# Reshaping a minibinder against a Blastocystis WD40 protein

The starting design was a helical minibinder of 92 residues, resting its first and fourth helices against a largely beta-stranded surface. Its target was the anaphase-promoting complex subunit 4 WD40 domain-containing protein from Blastocystis.

Target sequence: MAYHPELPMLAIGRENGNIELWNTEEKWFCESVISGHENLSIRSLVWTNKIDNEEEPIYRYRLFGTGLQGQIFELNLHQLRVEVQSDSYGGPVWMMQRHPHNDTAVCACEDGSLRLFDLSGERVTYLRSIQMCCACAAPHA

Starting binder: GREMRRFAIFLFKAIRYAVENDEKGRELADRRLEELERIEGDDPETLRRFVDLAEEAVEELWEELRLPEFDDLKEIFLAAAEEARADIRRRQ

This is the structural model for those sequences.
Amino acid sequence: MAYHPELPMLAIGRENGNIELWNTEEKWFCESVISGHENLSIRSLVWTNKIDNEEEPIYRYRLFGTGLQGQIFELNLHQLRVEVQSDSYGGPVWMMQRHPHNDTAVCACEDGSLRLFDLSGERVTYLRSIQMCCACAAPHA
Amino acid sequence: GREMRRFAIFLFKAIRYAVENDEKGRELADRRLEELERIEGDDPETLRRFVDLAEEAVEELWEELRLPEFDDLKEIFLAAAEEARADIRRRQ
């Protein structure tokens, strides 16, 4: 799950692949549901840094997710749908964390890598990685 | 809690490999990784101690080693540590 940076809002990934947006101001209630599918296996959700010149707080931040299918997807907040943006290049992703000051994020991949991505563009861009060991990167070879 | 622990362990193992040819860096990473792995438990006090130690170790590691292409990774880790501290406070 991930708290919105400005609004009293929480994004929650469900086992069925849906992403729920909850209002958390006082009494919690579900405002929106972004339909996914059960194969997403969502493990992490990340809000980007602020997009300048957006008037509506909900659209000032983009929402990205990742999980055990090894994909990075964006949750389109206007159309309420999941849009696959990139492969992780390291297999299943068990954690994604964002940079505090820009739209760089790290994915912790099952191949033993920490992979950096740029989330700021129209498409997610792979940047670089650091990896424990080449032998560790092929656990079933 | 557990995500922060996994992140820290992964990070230090990856750094250990990246500085394999630097004896001082290797020894530092090995020592800190061993210290972090000894801290076990999910109670608030143990998690706080882990986060504090992990942050201290990251700062020391970046100060002793020059990993400019991974400065973003350091900043991401430090932000994750602050988030982990906030989560610990919410449990208390």

Every structure and effect on binding described here came from computation, not experiment.

Binder helix 1 laid F7, F10 and L11 against target L114, with F10 also reaching target W94 and M132. Helix 4 set L73 and I76 against target V106, while F70, in a binder loop, covered target R128 to I130. Each round applied its swaps to the best design so far, called the parent.

## Helix 4, the loop and the supporting scaffold

In round 1, E69D, E75Y and A79N left the binder's predicted potency about the same, so the parent stayed. Y75 still lay against target H99 and P100, and N79 against P100, although D69 lost the backbone hydrogen bond to target R128. This edge seemed to tolerate some variety.

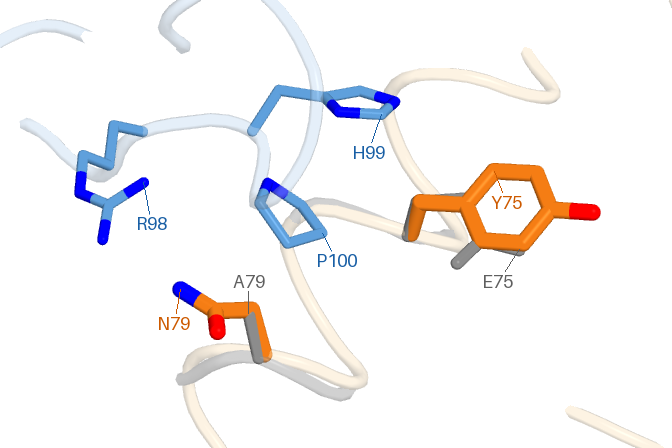
E75Y and A79N beside target R98, H99 and P100, with old side chains gray, new ones orange and target residues blue. Throughout, dashed lines are the polar contacts of just the one model drawn; some don't hold up in repeat predictions, and the text doesn't count them.

Carrying L47E and L61Y, the round 2 complex appeared far less stable in the model. Neither helix 3 position touched the target consistently, before or after, yet the binder shifted and its F10 left target W94. Replacing leucines with more polar residues may have disturbed the binder's own packing.

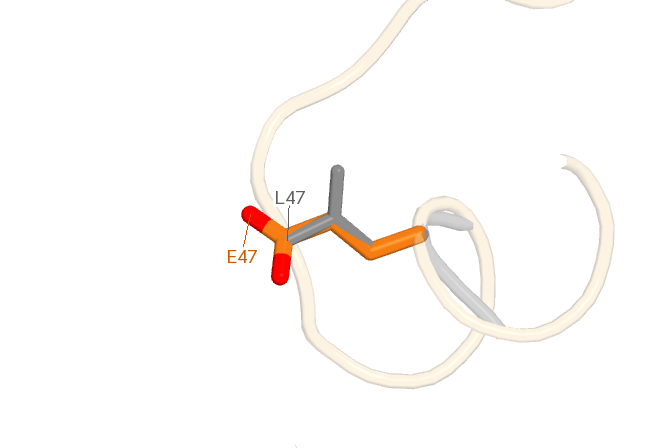
L47E, with the old binder laid onto the new pose and no target residue close enough to draw.

Under E3D and F70E, in round 3, the predicted interface became far weaker. Binder position 3 remained peripheral, but E70 gave up the phenylalanine's hold on target R128 to I130. A carboxylate probably made a poor cover for nonpolar I130, even with an arginine nearby.

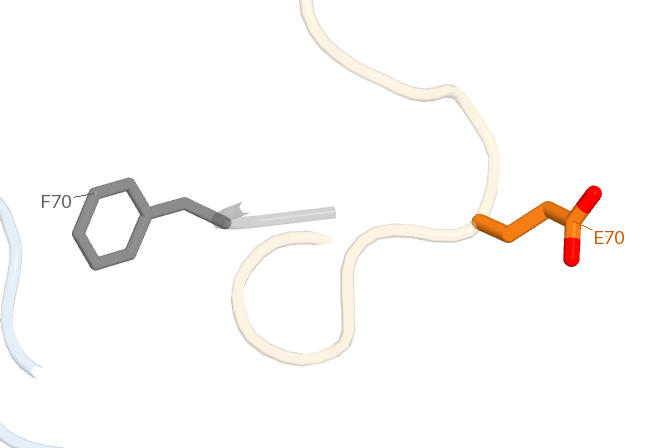
F70E, with the old binder laid onto the new pose and no target residue in range.

Adding E75Q, A80Y and E83H in round 4 was expected to weaken binding greatly. Y80 hydrogen-bonded to the backbone of target R98 and H83 reached target H101, but Q75 let go of H99 and P100. The binder shifted, pulling its R6 and F10 off target W94, which may have outweighed the gains.

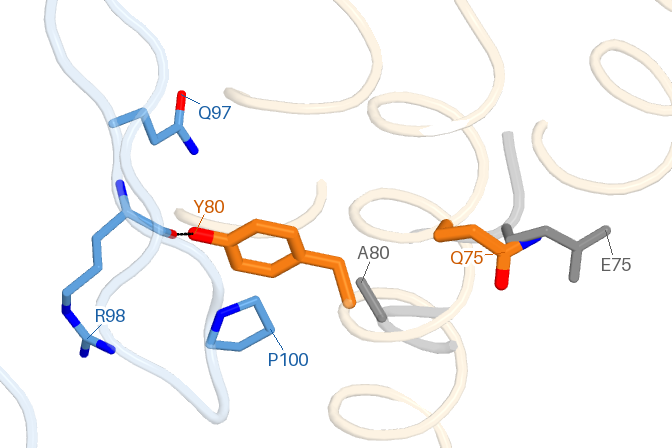
A80Y and E75Q near target Q97, R98 and P100, with the old binder laid onto the new pose.

For A80H and E83L, in round 5, the model returned severely impaired binding. H80 only grazed target Q97, as alanine had, and L83 found no lasting partner. Farther away, binder L11 and A14 lost target L114 and I130, respectively. The local contacts did not explain so large a drop.

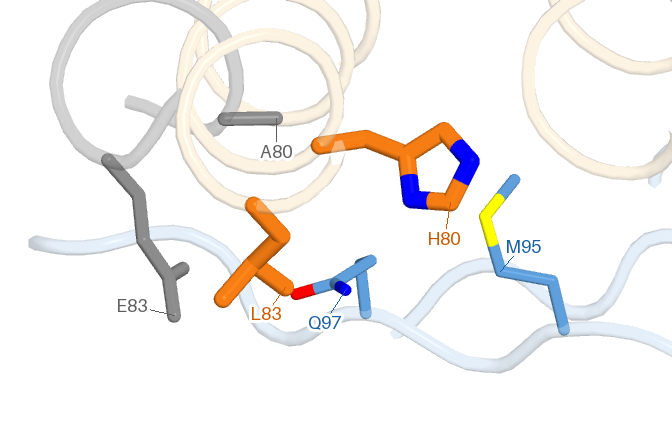
A80H and E83L near target M95 and Q97.

## Where helices 1 and 4 meet the strands

Round 6 evaluated L11P, A18D and L73Q, and predicted binding fell far below the parent's. The original residues had touched a nonpolar patch formed by target V106, L114 and I130, but the variant could not be placed reliably. Proline could have disrupted helix 1, while aspartate and glutamine are costly to bury.

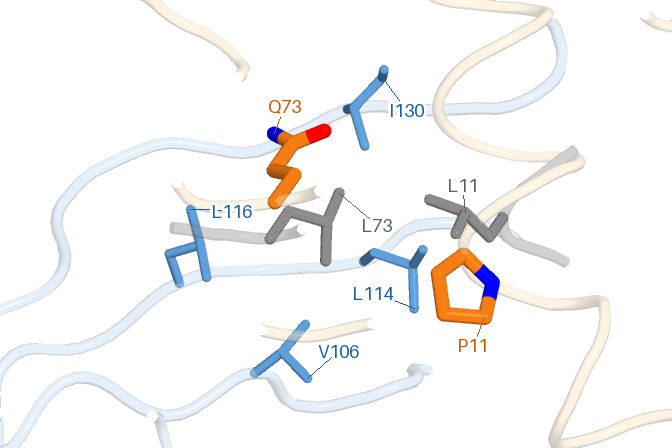
L73Q and L11P laid onto the parent's pose, near target V106, L114, L116 and I130.

In round 7, E3I, A81L and E83R rendered the binder more potent in the prediction. Both glutamates had merely brushed the target. Now I3 rested on target M95, a natural hydrophobic pairing, and R83 hydrogen-bonded to target Q97. L81 made no regular target contact. The credit could not be divided, and all three swaps entered the new parent.

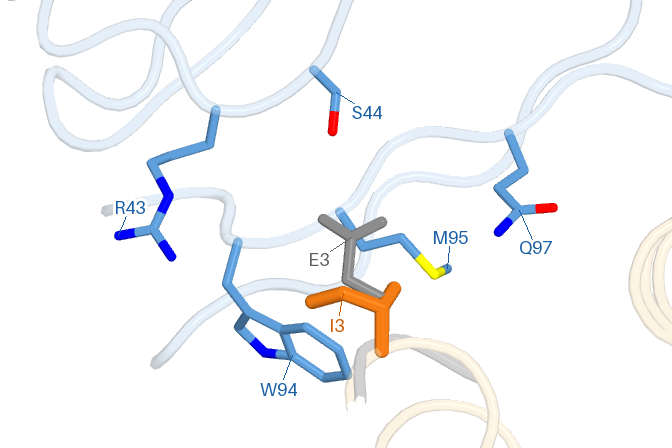
E3I near target R43, W94, M95 and Q97.

With E75I and I76D, the modelled complex in round 8 looked far less stable than its parent. Binder E75 had leaned on target H99, and I76 had nestled among target Q97 to H99, A105 and V106. No dependable pose emerged, plausibly because aspartate put a charge into that closely packed site.

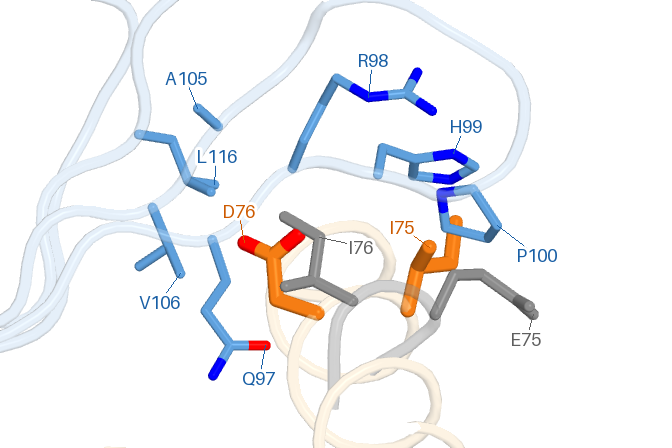
I76D and E75I laid onto the parent's pose, near target Q97, H99 and V106.

Under F10Y, L11M and F70L, in round 9, the computed interface weakened. Y10 kept much of the original ring's packing and added a hydrogen bond to the backbone of target C109, while M11 stayed on target L114. L70, however, only skimmed target I130, suggesting that the smaller side chain covered that strand poorly.

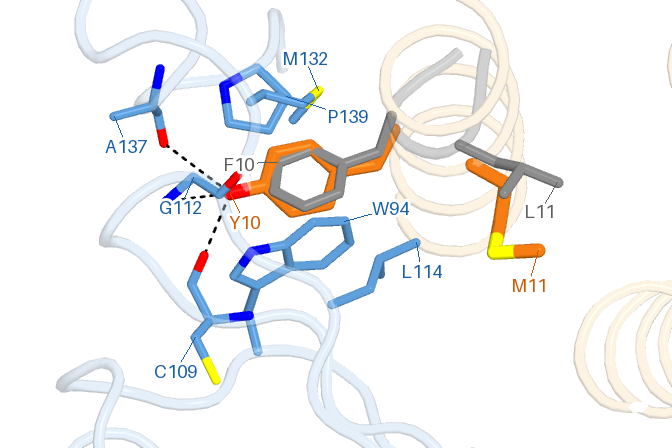
F10Y and L11M among target W94, C109, L114 and M132.

Introducing F10E and F70Q in round 10 was predicted to loosen binding. E10 retained only target W94 and L114 from the ring's broad footprint, Q70 disengaged, and the binder moved. Losing both aromatic surfaces was the likely cost.

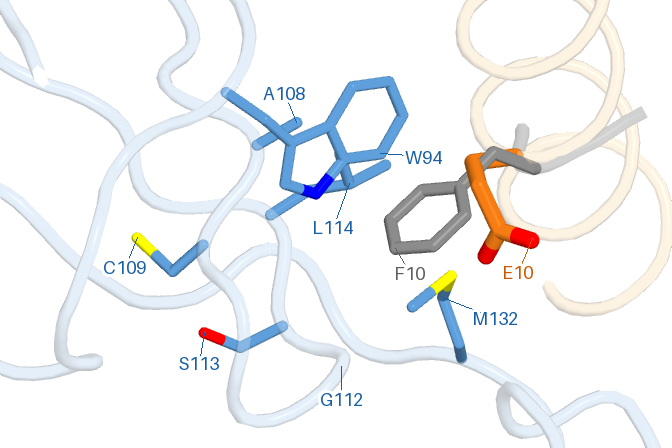
F10E among target W94, G112, L114 and M132.

The model's verdict on F7L, E75D and I76V, in round 11, was much poorer binding. L7 kept target M95 but lost Q97 and L114, and V76 no longer reached target R98 or A105. D75 gained a hydrogen bond to target H99. The smaller hydrophobic residues apparently underfilled their sites.

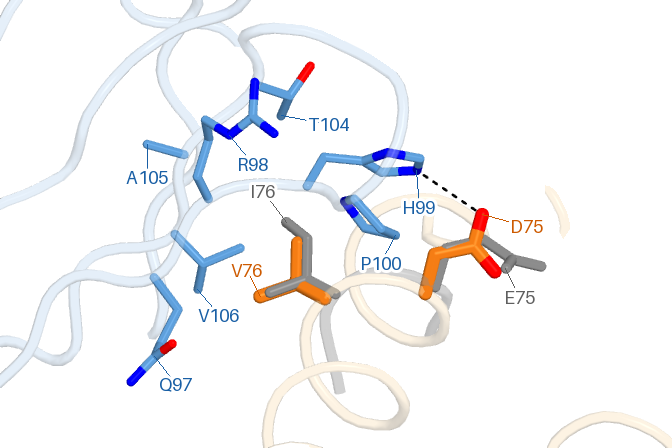
I76V and E75D near target Q97, H99, P100 and V106.

Round 12 tested F10T, I76R and A79K, giving a binder expected to bind far more weakly than the parent. Its placement was uncertain. Threonine offered little to replace the ring between target W94 and M132, and long, charged side chains may have fitted badly beside target V106 and P100.

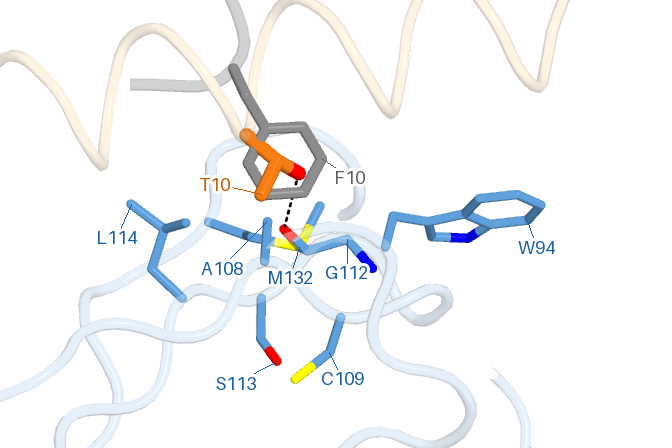
F10T near target W94, A108, L114 and M132.

## Around target W94, L114 and M132

In round 13, F10N and A14V cut predicted potency sharply, and no convincing bound arrangement emerged. Asparagine removed the aromatic surface facing target W94 and L114. Valine, bulkier and less comfortable in a helix than alanine, may also have crowded target I130.

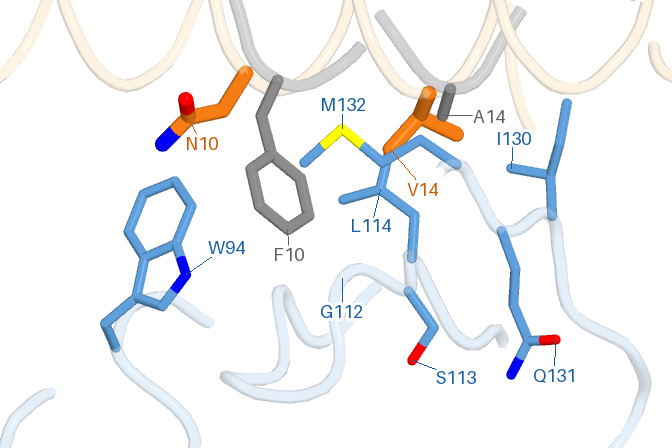
F10N and A14V laid onto the parent's pose, near target W94, L114, I130 and M132.

Carrying L11Q and K13R, the round 14 complex was modelled as less stable. Q11 stayed against target L114 and added a hydrogen bond to Q97, while R13 kept target M132. Elsewhere, binder I3 lost target M95, and binder R6 and F10 lost target W94. The new bond apparently did not repay that packing.

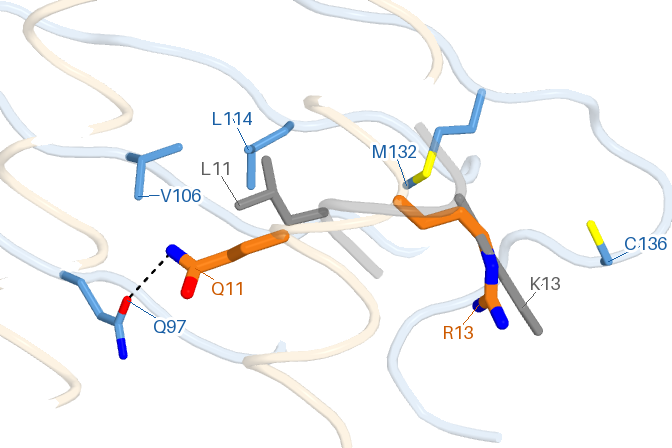
L11Q and K13R near target Q97, L114 and M132.

Under F10Q and L73F, in round 15, the predicted interface was about as strong as before, and neither swap was kept. Q10 packed less widely than phenylalanine but hydrogen-bonded to target W94 and the backbones of C109, G112 and S113. F73 extended the leucine's reach to target L116 and R128 to I130, while binder F70 lost part of that strand. Either gain might have offset the missing ring.

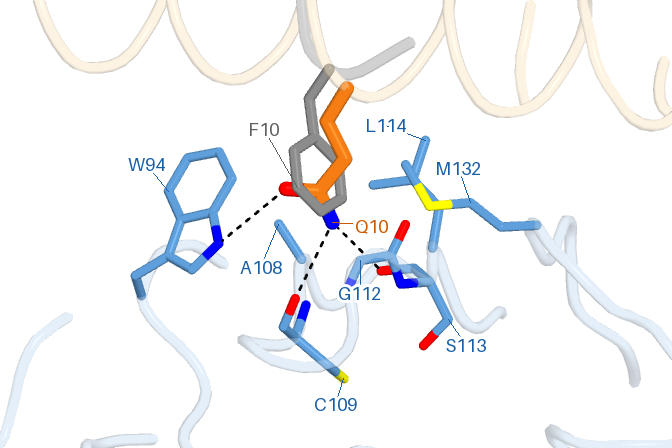
F10Q among target W94, C109, G112 and S113.

Adding Y17G and V51I in round 16 was expected to tighten binding, and both passed into the new parent. The contacts offered no clear reason: G17 gave up the tyrosine's packing on target M132, and position 51 in helix 3 still had no lasting target contact. Relieved crowding or better packing within the binder were possibilities.

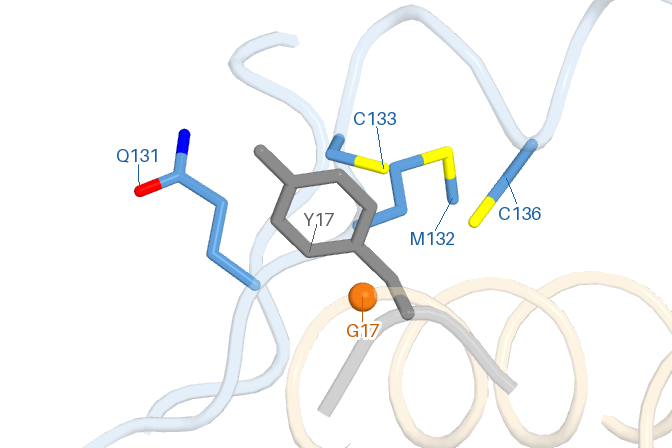
Y17G beside target Q131, M132, C133 and C136.

For F10W, D72N and E75Y, in round 17, the model indicated greatly impaired binding. W10 reached target C109 and A138 but lost W94, G112 and S113, hinting that the larger ring sat differently. N72 lost target T104, and Y75 gave up the parent's hydrogen bond to target H99.

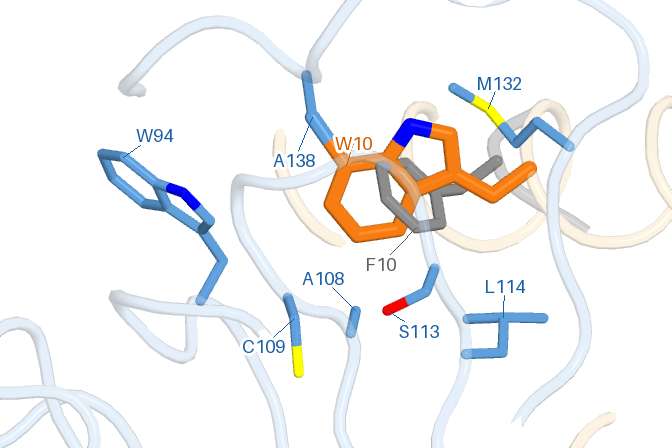
F10W among target W94, C109, L114 and A138.

Round 18 evaluated R6Y, K13F and R83Q, and computed binding was weaker than the parent's. Y6 added target M95 and H140 alongside W94, while F13 kept the lysine's partners, target M132 and C136. But Q83 lost the hydrogen bond to target Q97, and binder F7 and F10 lost target L114 and W94, respectively. Extra aromatic surface did not seem to compensate.

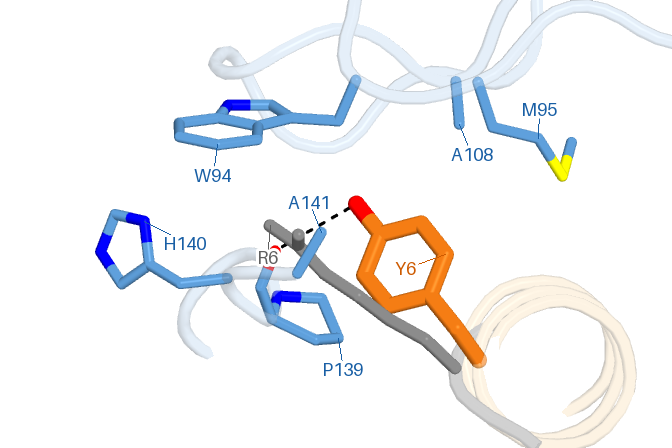
R6Y near target W94, M95 and H140.

In round 19, F7Q, E20S and A79L rendered the binder far less potent in the model, with no trustworthy pose. Binder E20 had hardly met target C133, so likelier causes were losing the F7 ring from target M95, Q97 and L114, or crowding target P100 with leucine.

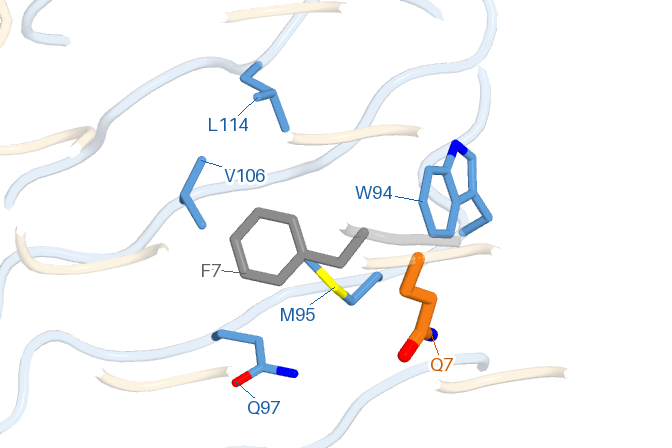
F7Q laid onto the parent's pose, near target M95, Q97 and L114.

## The whole interface

The best design came from round 16 and carried E3I, Y17G, V51I, A81L and E83R. Its interface was modelled with confidence, and its predicted binding was far better than the starting design's.

Final binder: GRIMRRFAIFLFKAIRGAVENDEKGRELADRRLEELERIEGDDPETLRRFIDLAEEAVEELWEELRLPEFDDLKEIFLAALERARADIRRRQ

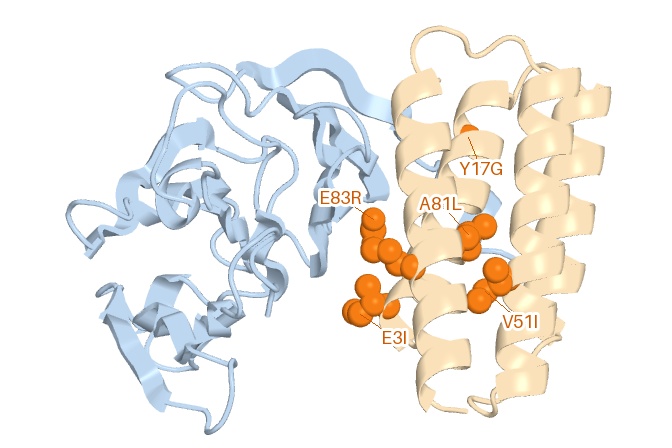
The final complex, with the target pale blue, the binder pale orange and side chains that differ from the start as orange spheres.

The predictions favored a closely fitted hydrophobic center: phenylalanines at binder positions 7, 10 and 70, leucines at 11 and 73, and isoleucine at 76, together covering target W94, M95, V106, L114 and I130. Small alanines at binder 14 and 18 completed that face. Glutamine at 10 was a workable alternative when paired with phenylalanine at 73.

At the edges, they favored nonpolar I3 against target M95 and a long hydrogen-bond donor, R83, reaching target Q97, although these arrived together with L81. The G17 and I51 pair also helped, for unclear reasons.

Since swaps always came in groups, the warnings were patterns rather than isolated effects. The predictions disfavored charges at binder 10, 70 or 76, smaller side chains at 7, 70 or 76, bulky rings at 80, and polar replacements for the helix 3 leucines. New hydrogen bonds seldom made up for lost central packing.